# Changing a minibinder against an Aspergillus protein

The target was an aminoglycoside phosphotransferase domain-containing protein from Aspergillus.

Target sequence: MTTHRSSGWFDSKWLPQTIQPERDICGRTSQEIEALVALTKTECPCTPKYYASKHTNQSSDGWVPGGFLDYIVMEKLEGVTLSDEYLSDLPRREQQELRNAFKSSDVECQERGFYHLDASLSNLIWNKLKMKCYIVDWEARVRKAYPWDDDEYLRWGLL

Starting binder sequence: RRRFVVIVDGKEIDLDELQRKVEKAESLEEVVEAVREMFAGVKGVVVKIVSDDGELIFDVIVR

Predicted structure:
Amino acid sequence: MTTHRSSGWFDSKWLPQTIQPERDICGRTSQEIEALVALTKTECPCTPKYYASKHTNQSSDGWVPGGFLDYIVMEKLEGVTLSDEYLSDLPRREQQELRNAFKSSDVECQERGFYHLDASLSNLIWNKLKMKCYIVDWEARVRKAYPWDDDEYLRWGLL
Amino acid sequence: RRRFVVIVDGKEIDLDELQRKVEKAESLEEVVEAVREMFAGVKGVVVKIVSDDGELIFDVIVR
Repeated sequence: MTTHRSSGWFDSKWLPQTIQPERDICGRTSQEIEALVALTKTECPCTPKYYASKHTNQSSDGWVPGGFLDYIVMEKLEGVTLSDEYLSDLPRREQQELRNAFKSSDVECQERGFYHLDASLSNLIWNKLKMKCYIVDWEARVRKAYPWDDDEYLRWGLL
Repeated sequence: RRRFVVIVDGKEIDLDELQRKVEKAESLEEVVEAVREMFAGVKGVVVKIVSDDGELIFDVIVR
């Protein structure tokens, strides 16, 4: 009997979420909707406003017969989506302005009870004109707040 | 029966009509076009569409 882990994800639970597709999709969508609704109600200045969502089942001839299809309508935030390429081209002073703006945004979200688990540059939008770093894609998050730690810059790829 | 609407730039968007168009779509490209047609002339929204198979996740940016 072996418990070898090649990925580290597959055997941590009694049943992987992907084997129960309706619950998996519902779970991720529910996490994002709950985050966006709460962040919008508390007027978070650095996350998309939630406008609406709709949970539906697909018809028998749909793409996933008997499954569901969910819609989330949210604010389009203006700015440049970050990447390693974009960061490498930024002046050093602007990189520091971005890090300061990101810290403010992350603290705003954590003060509202949301800690983002998908730390990736692709989930950050930099608006230099407003000096705002927006944080998006809230389907992977926890209801926790941690004291600020500069290691967050490293986790997000901002160093 | 009450419609599901969103109001953006003073325009009402009927989410029940969006659902009907998406249900008739035969491809992902048709879904994207339906969203863009429904929100034509409306700026500042993203419509995220998610299916329960976990493989049909996309954002439609409306300009």

Every structure and effect on binding below was a computational prediction, not a measurement.

1. Val45Pro/Leu56Ile versus the starting binder: the predicted advantage went to the start, which remained the current lead. Binder Val45 had sat in a strand, grazing target Tyr51, Val73, Met74 and Lys76, while binder Leu56 had rested on target Trp63. The new design could not be placed reliably on the target. Proline lacks a backbone NH and may have distorted a strand that paired with the target, though neither change was tried alone.

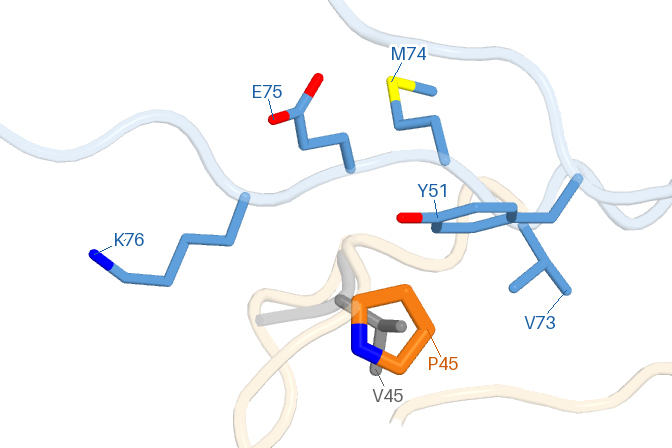
Val45Pro, overlaid on the earlier pose, with the old side chain gray, the new one orange, and target Tyr51 and Val73 to Lys76 blue. Here and below, any dashes link polar atoms that lie close in one sampled model; the text follows the consensus of the predictions, so the two can differ.

2. When the binder took on Leu28Ile/Val50Ile, predicted binding improved, and both changes were kept. The binder shifted, and its helix residue 28 moved from target Trp63 to Phe10. Its strand residue 50 kept a backbone hydrogen bond to target Asp70 but packed against Ile72 instead of Ile25. Binder Ile49 also reached target Trp9. Rearranged hydrophobic packing may have helped, but the credit could not be divided.

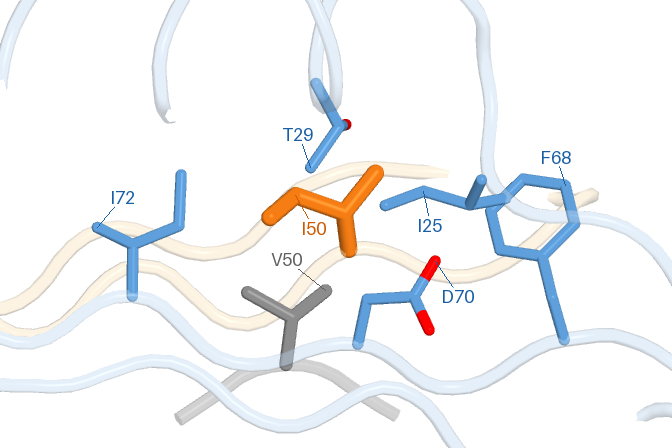
Val50Ile, with target Ile25, Phe68, Asp70 and Ile72.

3. Assessed for binding, Ser27Tyr/Lys48Met was predicted to do about as well as the current lead, and was set aside. In the binder's strand, Met48 gave up lysine's salt bridge to target Glu32 but preserved the backbone bond to Ile72 and packing on Met74. Binder Tyr27, in a loop, found no lasting partner. The charge at 48 therefore seemed dispensable here, although the pose also moved.

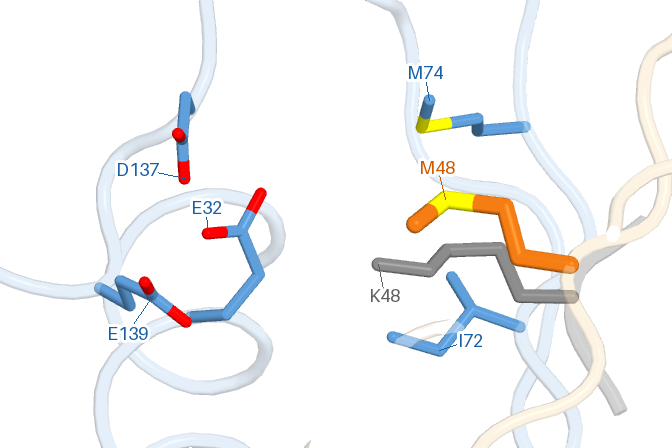
Lys48Met, with target Glu32, Ile72, Met74, Asp137 and Glu139.

4. Predicted binding after Asp53Ala was stronger, and this design became the current lead. The binder's loop aspartate had lain against target Val64. Alanine instead nestled against target Trp9 and Phe10 and formed backbone hydrogen bonds with them. This change came alone, so the gain belonged to it. A carboxylate is costly to bury, and a small nonpolar side chain probably let the loop approach these aromatic residues closely enough for the backbones to meet.

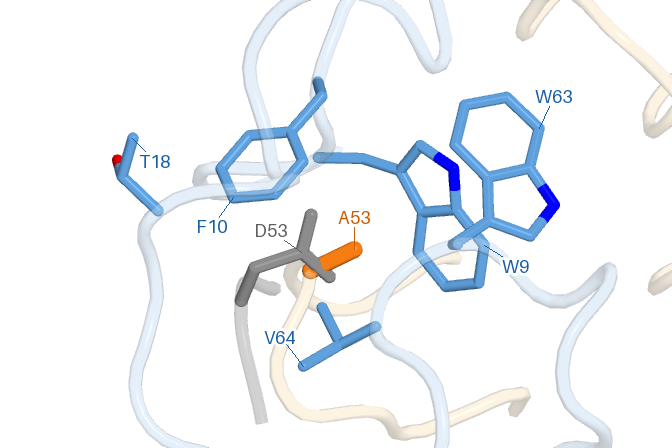
Asp53Ala, with target Trp9, Phe10, Trp63 and Val64.

5. The Val46Ala/Ile50Leu mutant was expected to bind less avidly than the current lead, and was dropped. Both binder strand positions kept their backbone bonds, but Ala46 lost packing on target Met74, and Leu50 left target Phe68 for Thr29 and Asp70 while staying on Ile72. Both changes removed a beta-branched side chain, a shape that suits strands, so poorer packing and a less stable strand were each plausible causes.

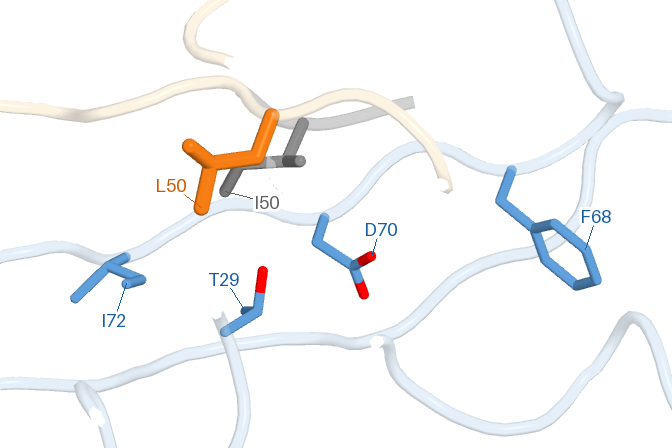
Ile50Leu, with target Thr29, Phe68, Asp70 and Ile72.

6. Glu26Gln/Gly54Trp amounted to a downgrade in modelled binding and was not kept. Binder loop residue 26 was only marginally in contact before and after. Binder Gly54, in a strand, had skimmed target Ser7 to Trp9, whereas tryptophan lay against target Trp63 and Leu69. Meanwhile, binder Ile49 lost target Trp9, and hydrogen bonds to target Lys13 disappeared. The bulky ring may have cost more in displaced contacts than it added.

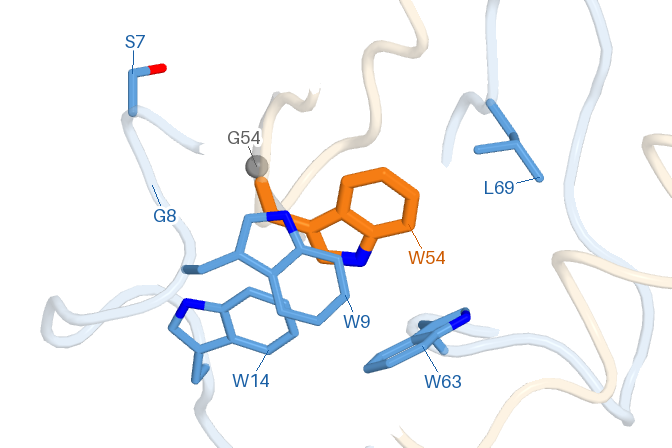
Gly54Trp, with target Ser7, Gly8, Trp9, Trp63 and Leu69.

7. Ala53Pro/Asp59Leu versus the current lead: the predicted advantage stayed with the lead, by a wide margin. Binder Pro53 lost the packing and backbone bonds to target Trp9 and Phe10, consistent with proline's inability to donate a hydrogen bond. On the binder's last strand, Leu59 forfeited aspartate's salt bridges to target Arg5 and Lys76 and its backbone bond to Thr3. Either loss could have been severe.

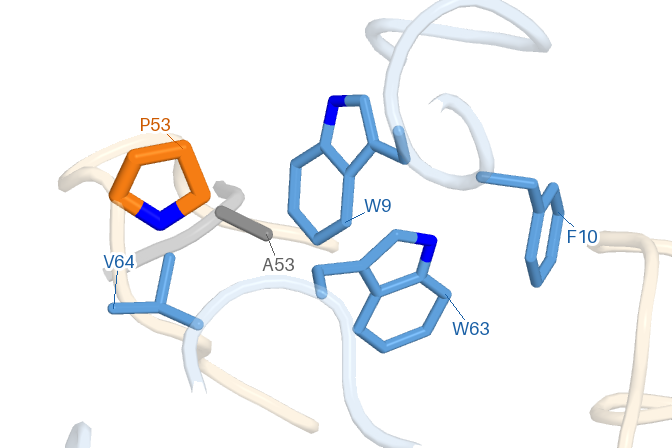
Ala53Pro, with target Trp9, Phe10, Trp63 and Val64.

8. When the binder took on Lys24Glu, predicted binding hardly changed, and lysine was retained. Either side chain at this helix position merely brushed target Lys13. Glutamate near a lysine might look attractive, but the pair was probably too loosely associated for the charge reversal to matter.

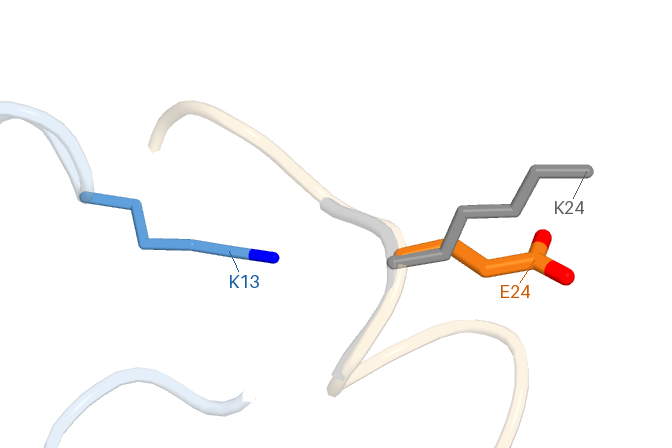
Lys24Glu, with target Lys13.

9. Assessed for binding, Val46Ile/Phe58Tyr was computed to be roughly level with the current lead, and was not adopted. Binder Ile46 reproduced valine's backbone bond to target Met74 and its packing on Met74 and Lys76, suggesting that either branched residue fitted. Binder strand residue 58 lost steady contact with target Thr2 and His4. As the pose shifted, binder Leu15 and Leu18 gained target Tyr51, so gains and losses may have cancelled.

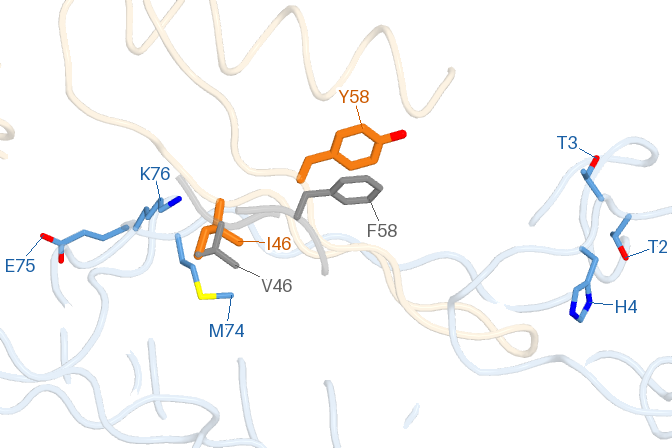
Val46Ile/Phe58Tyr, with target Thr2 to His4 and Met74 to Lys76.

10. Modelled binding after Phe4Met/Ile50Val was stronger, and both changes were carried forward. Binder Phe4, in a loop, had leaned on target Ser53 and Lys54, but methionine made no persistent contact. The binder's restored Val50 kept target Phe68 and the Asp70 backbone bond while releasing Ile72. The binder settled differently, bringing its Val6, Leu15 and Leu18 onto target Tyr51. Since both changed residues lost contacts, the benefit may have come from this hydrophobic cluster.

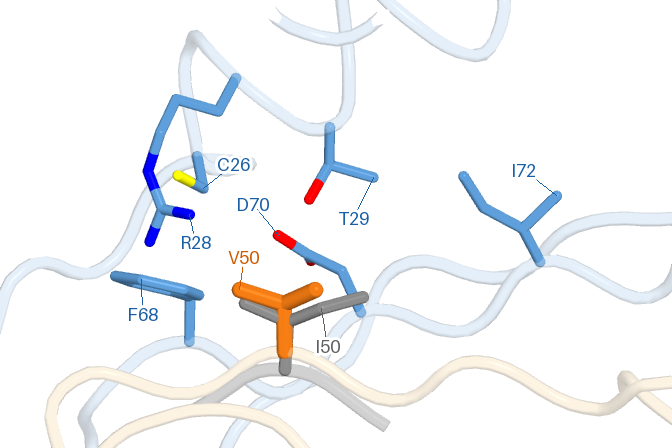
Ile50Val, with target Thr29, Phe68, Asp70 and Ile72.

11. The Ser51Arg/Asp52Glu mutant was predicted to bind less avidly than the current lead, and was discarded. Binder Ser51, at the strand's end, had touched target Trp63; arginine also reached Trp9, Gln58 and Leu69. In the adjoining binder loop, Glu52 kept aspartate's partners and added packing on target Pro21 and Glu22. Yet binder Val6, Leu15 and Leu18 all left target Tyr51. The longer side chains seemed to buy local contacts at the expense of packing elsewhere.

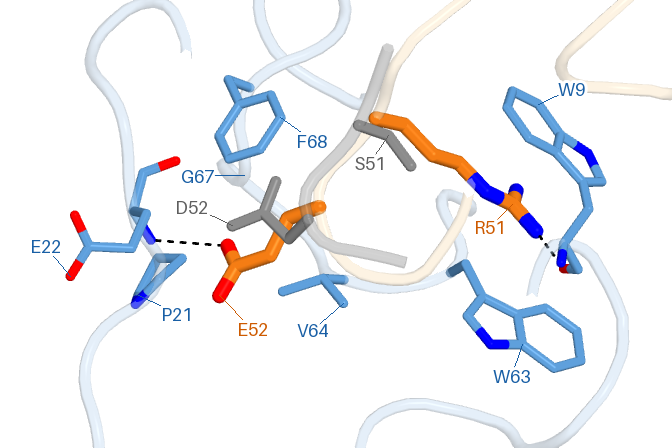
Ser51Arg/Asp52Glu, with target Trp9, Pro21, Glu22, Trp63 and Phe68.

12. Met4Trp/Ile49Val counted as a downgrade in predicted binding, so the current lead stood. Binder Trp4 lay on target Ser53 and Lys54 and hydrogen-bonded to the Ser53 backbone. In the binder's strand, the shorter Val49 kept target Tyr71 but exchanged Leu69 for Trp9. Binder Leu15 and Leu18 again left target Tyr51. An aromatic residue at 4 may have encouraged the older pose, though the trimming at 49 could equally have hurt.

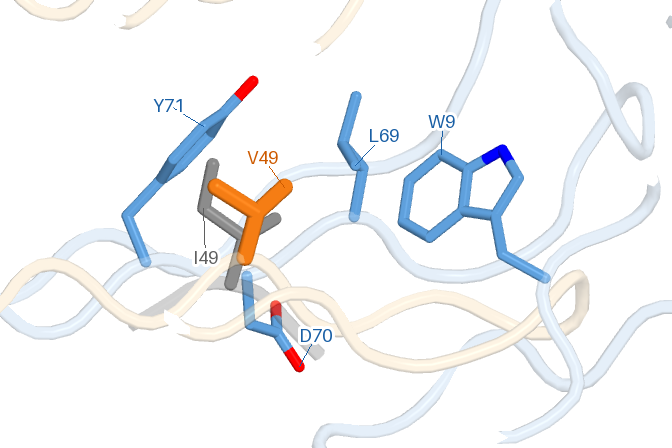
Ile49Val, with target Trp9, Leu69, Asp70 and Tyr71.

13. Phe58Tyr/Ile61Asn versus the current lead: the predicted advantage went to the new design, which took over. Binder Phe58 had by now only glancing contact with target Thr3 and His4, whereas tyrosine packed against His4. Binder loop residue 61 stayed at the fringe near target Met1, where a polar side chain may have been more comfortable. Tyr58 had brought no net gain in design 9, so the benefit could have depended on Asn61 or on the altered pose.

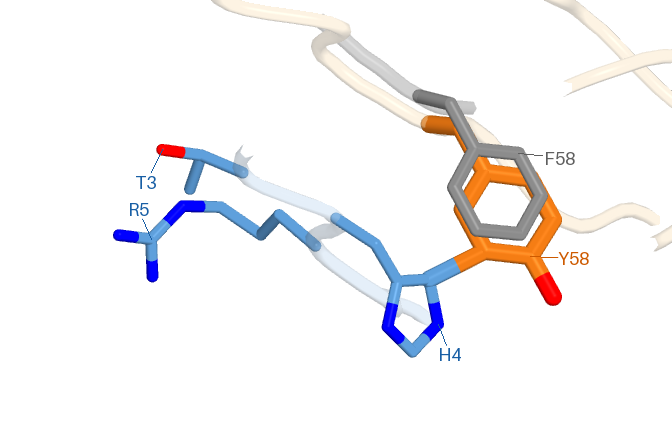
Phe58Tyr, with target Thr3, His4 and Arg5.

14. Giving the binder Val62Tyr left predicted binding essentially unchanged, and valine stayed. This loop residue near the binder's end had only grazed target Met1, and tyrosine held no stable contact. The larger ring apparently had no surface to cover.

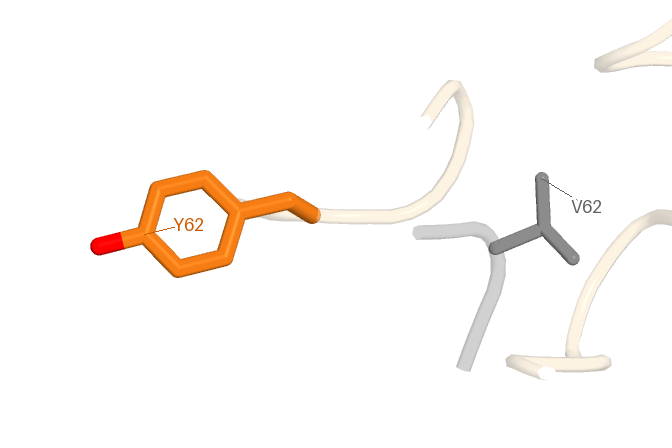
Val62Tyr, with the old binder overlaid on the new pose and no target residue near enough to draw.

15. Assessed for binding, Asp9Gln/Val50Ile was predicted to be weaker than the current lead, and was rejected. Binder loop residue 9 had no steady target partner in either form. Binder Ile50 regained target Ile72, but the pose moved and binder Val6, Leu15 and Leu18 lost target Tyr51, reversing the pattern of design 10. This suggested that valine fitted better and that Leu28Ile might have driven the gain in design 2, although position 50 was never changed alone.

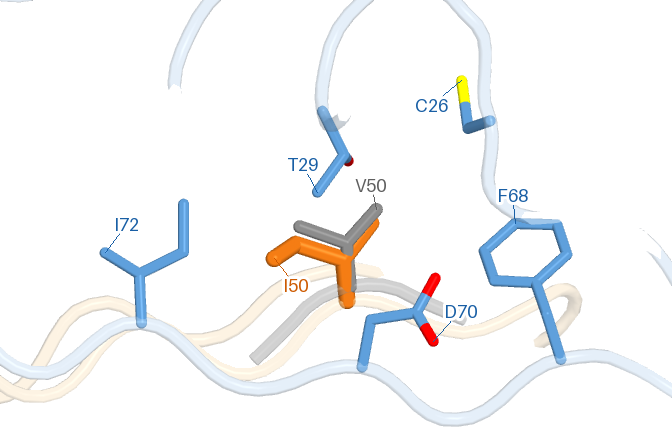
Val50Ile, with target Cys26, Thr29, Phe68, Asp70 and Ile72.

16. Computed binding after Ile57Val was about the same, and isoleucine was kept. On the binder's last strand, Ile57 had lightly touched target Arg5 and Ser6, while valine formed a backbone hydrogen bond with Arg5. The contacts did not explain why this brought no gain.

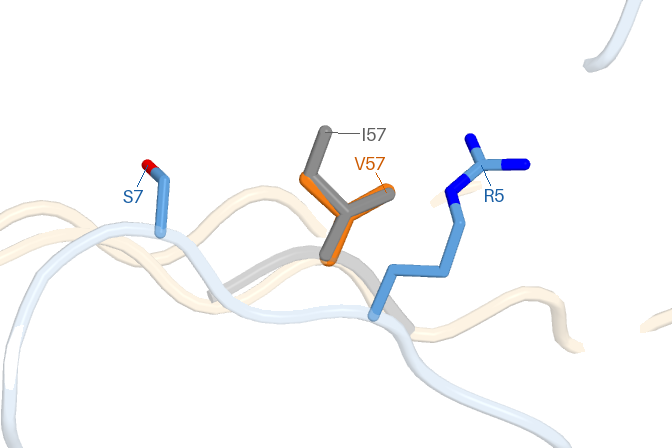
Ile57Val, with target Arg5 and Ser7.

Design 13 was the best overall, with a confidently modelled interface and far better predicted binding than the start. It carried Phe4Met/Leu28Ile/Asp53Ala/Phe58Tyr/Ile61Asn, position 50 having returned to valine.

Final binder sequence: RRRMVVIVDGKEIDLDELQRKVEKAESIEEVVEAVREMFAGVKGVVVKIVSDAGELIYDVNVR

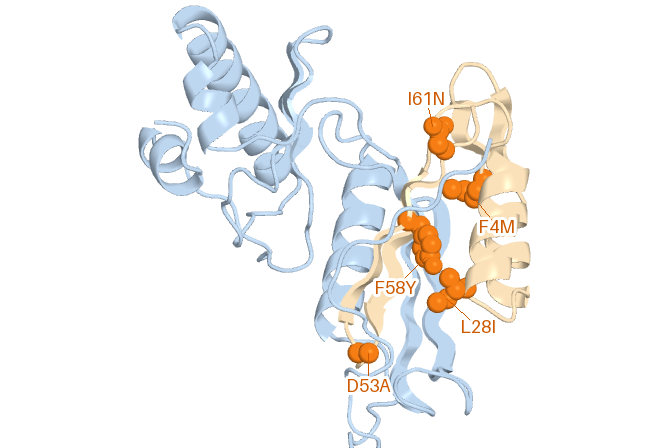
The final complex, with the target pale blue, the binder pale orange and side chains that differ from the start as orange spheres.

The predictions favored a binder strand whose residues 46, 48 and 50 paired through the backbone with target Met74, Ile72 and Asp70. Along that strand, valine or isoleucine suited 46, isoleucine at 49 covered target Leu69 and Tyr71, and valine appeared best at 50. Binder Lys48 ended among target Glu32, Asp137 and Glu139, although methionine had been tolerated earlier.

Around the strand, the favored designs met the target's aromatic residues with nonpolar side chains: binder Val6, Leu15 and Leu18 on target Tyr51, binder Ile28 on target Trp63 and Tyr71, and binder Ala53, the only gain traced to a single change, on target Phe10 and Trp63. They also kept the binder's short Ser51 and Asp52, its aromatic Tyr58 against target His4, and its acidic Asp59 opposite target Lys76.

With the caution that these changes all came in pairs, the predictions argued against proline at binder positions 45 and 53, smaller side chains at 46 and 49, longer ones at 51 and 52, tryptophan at 4 and 54, and loss of the charge at 59.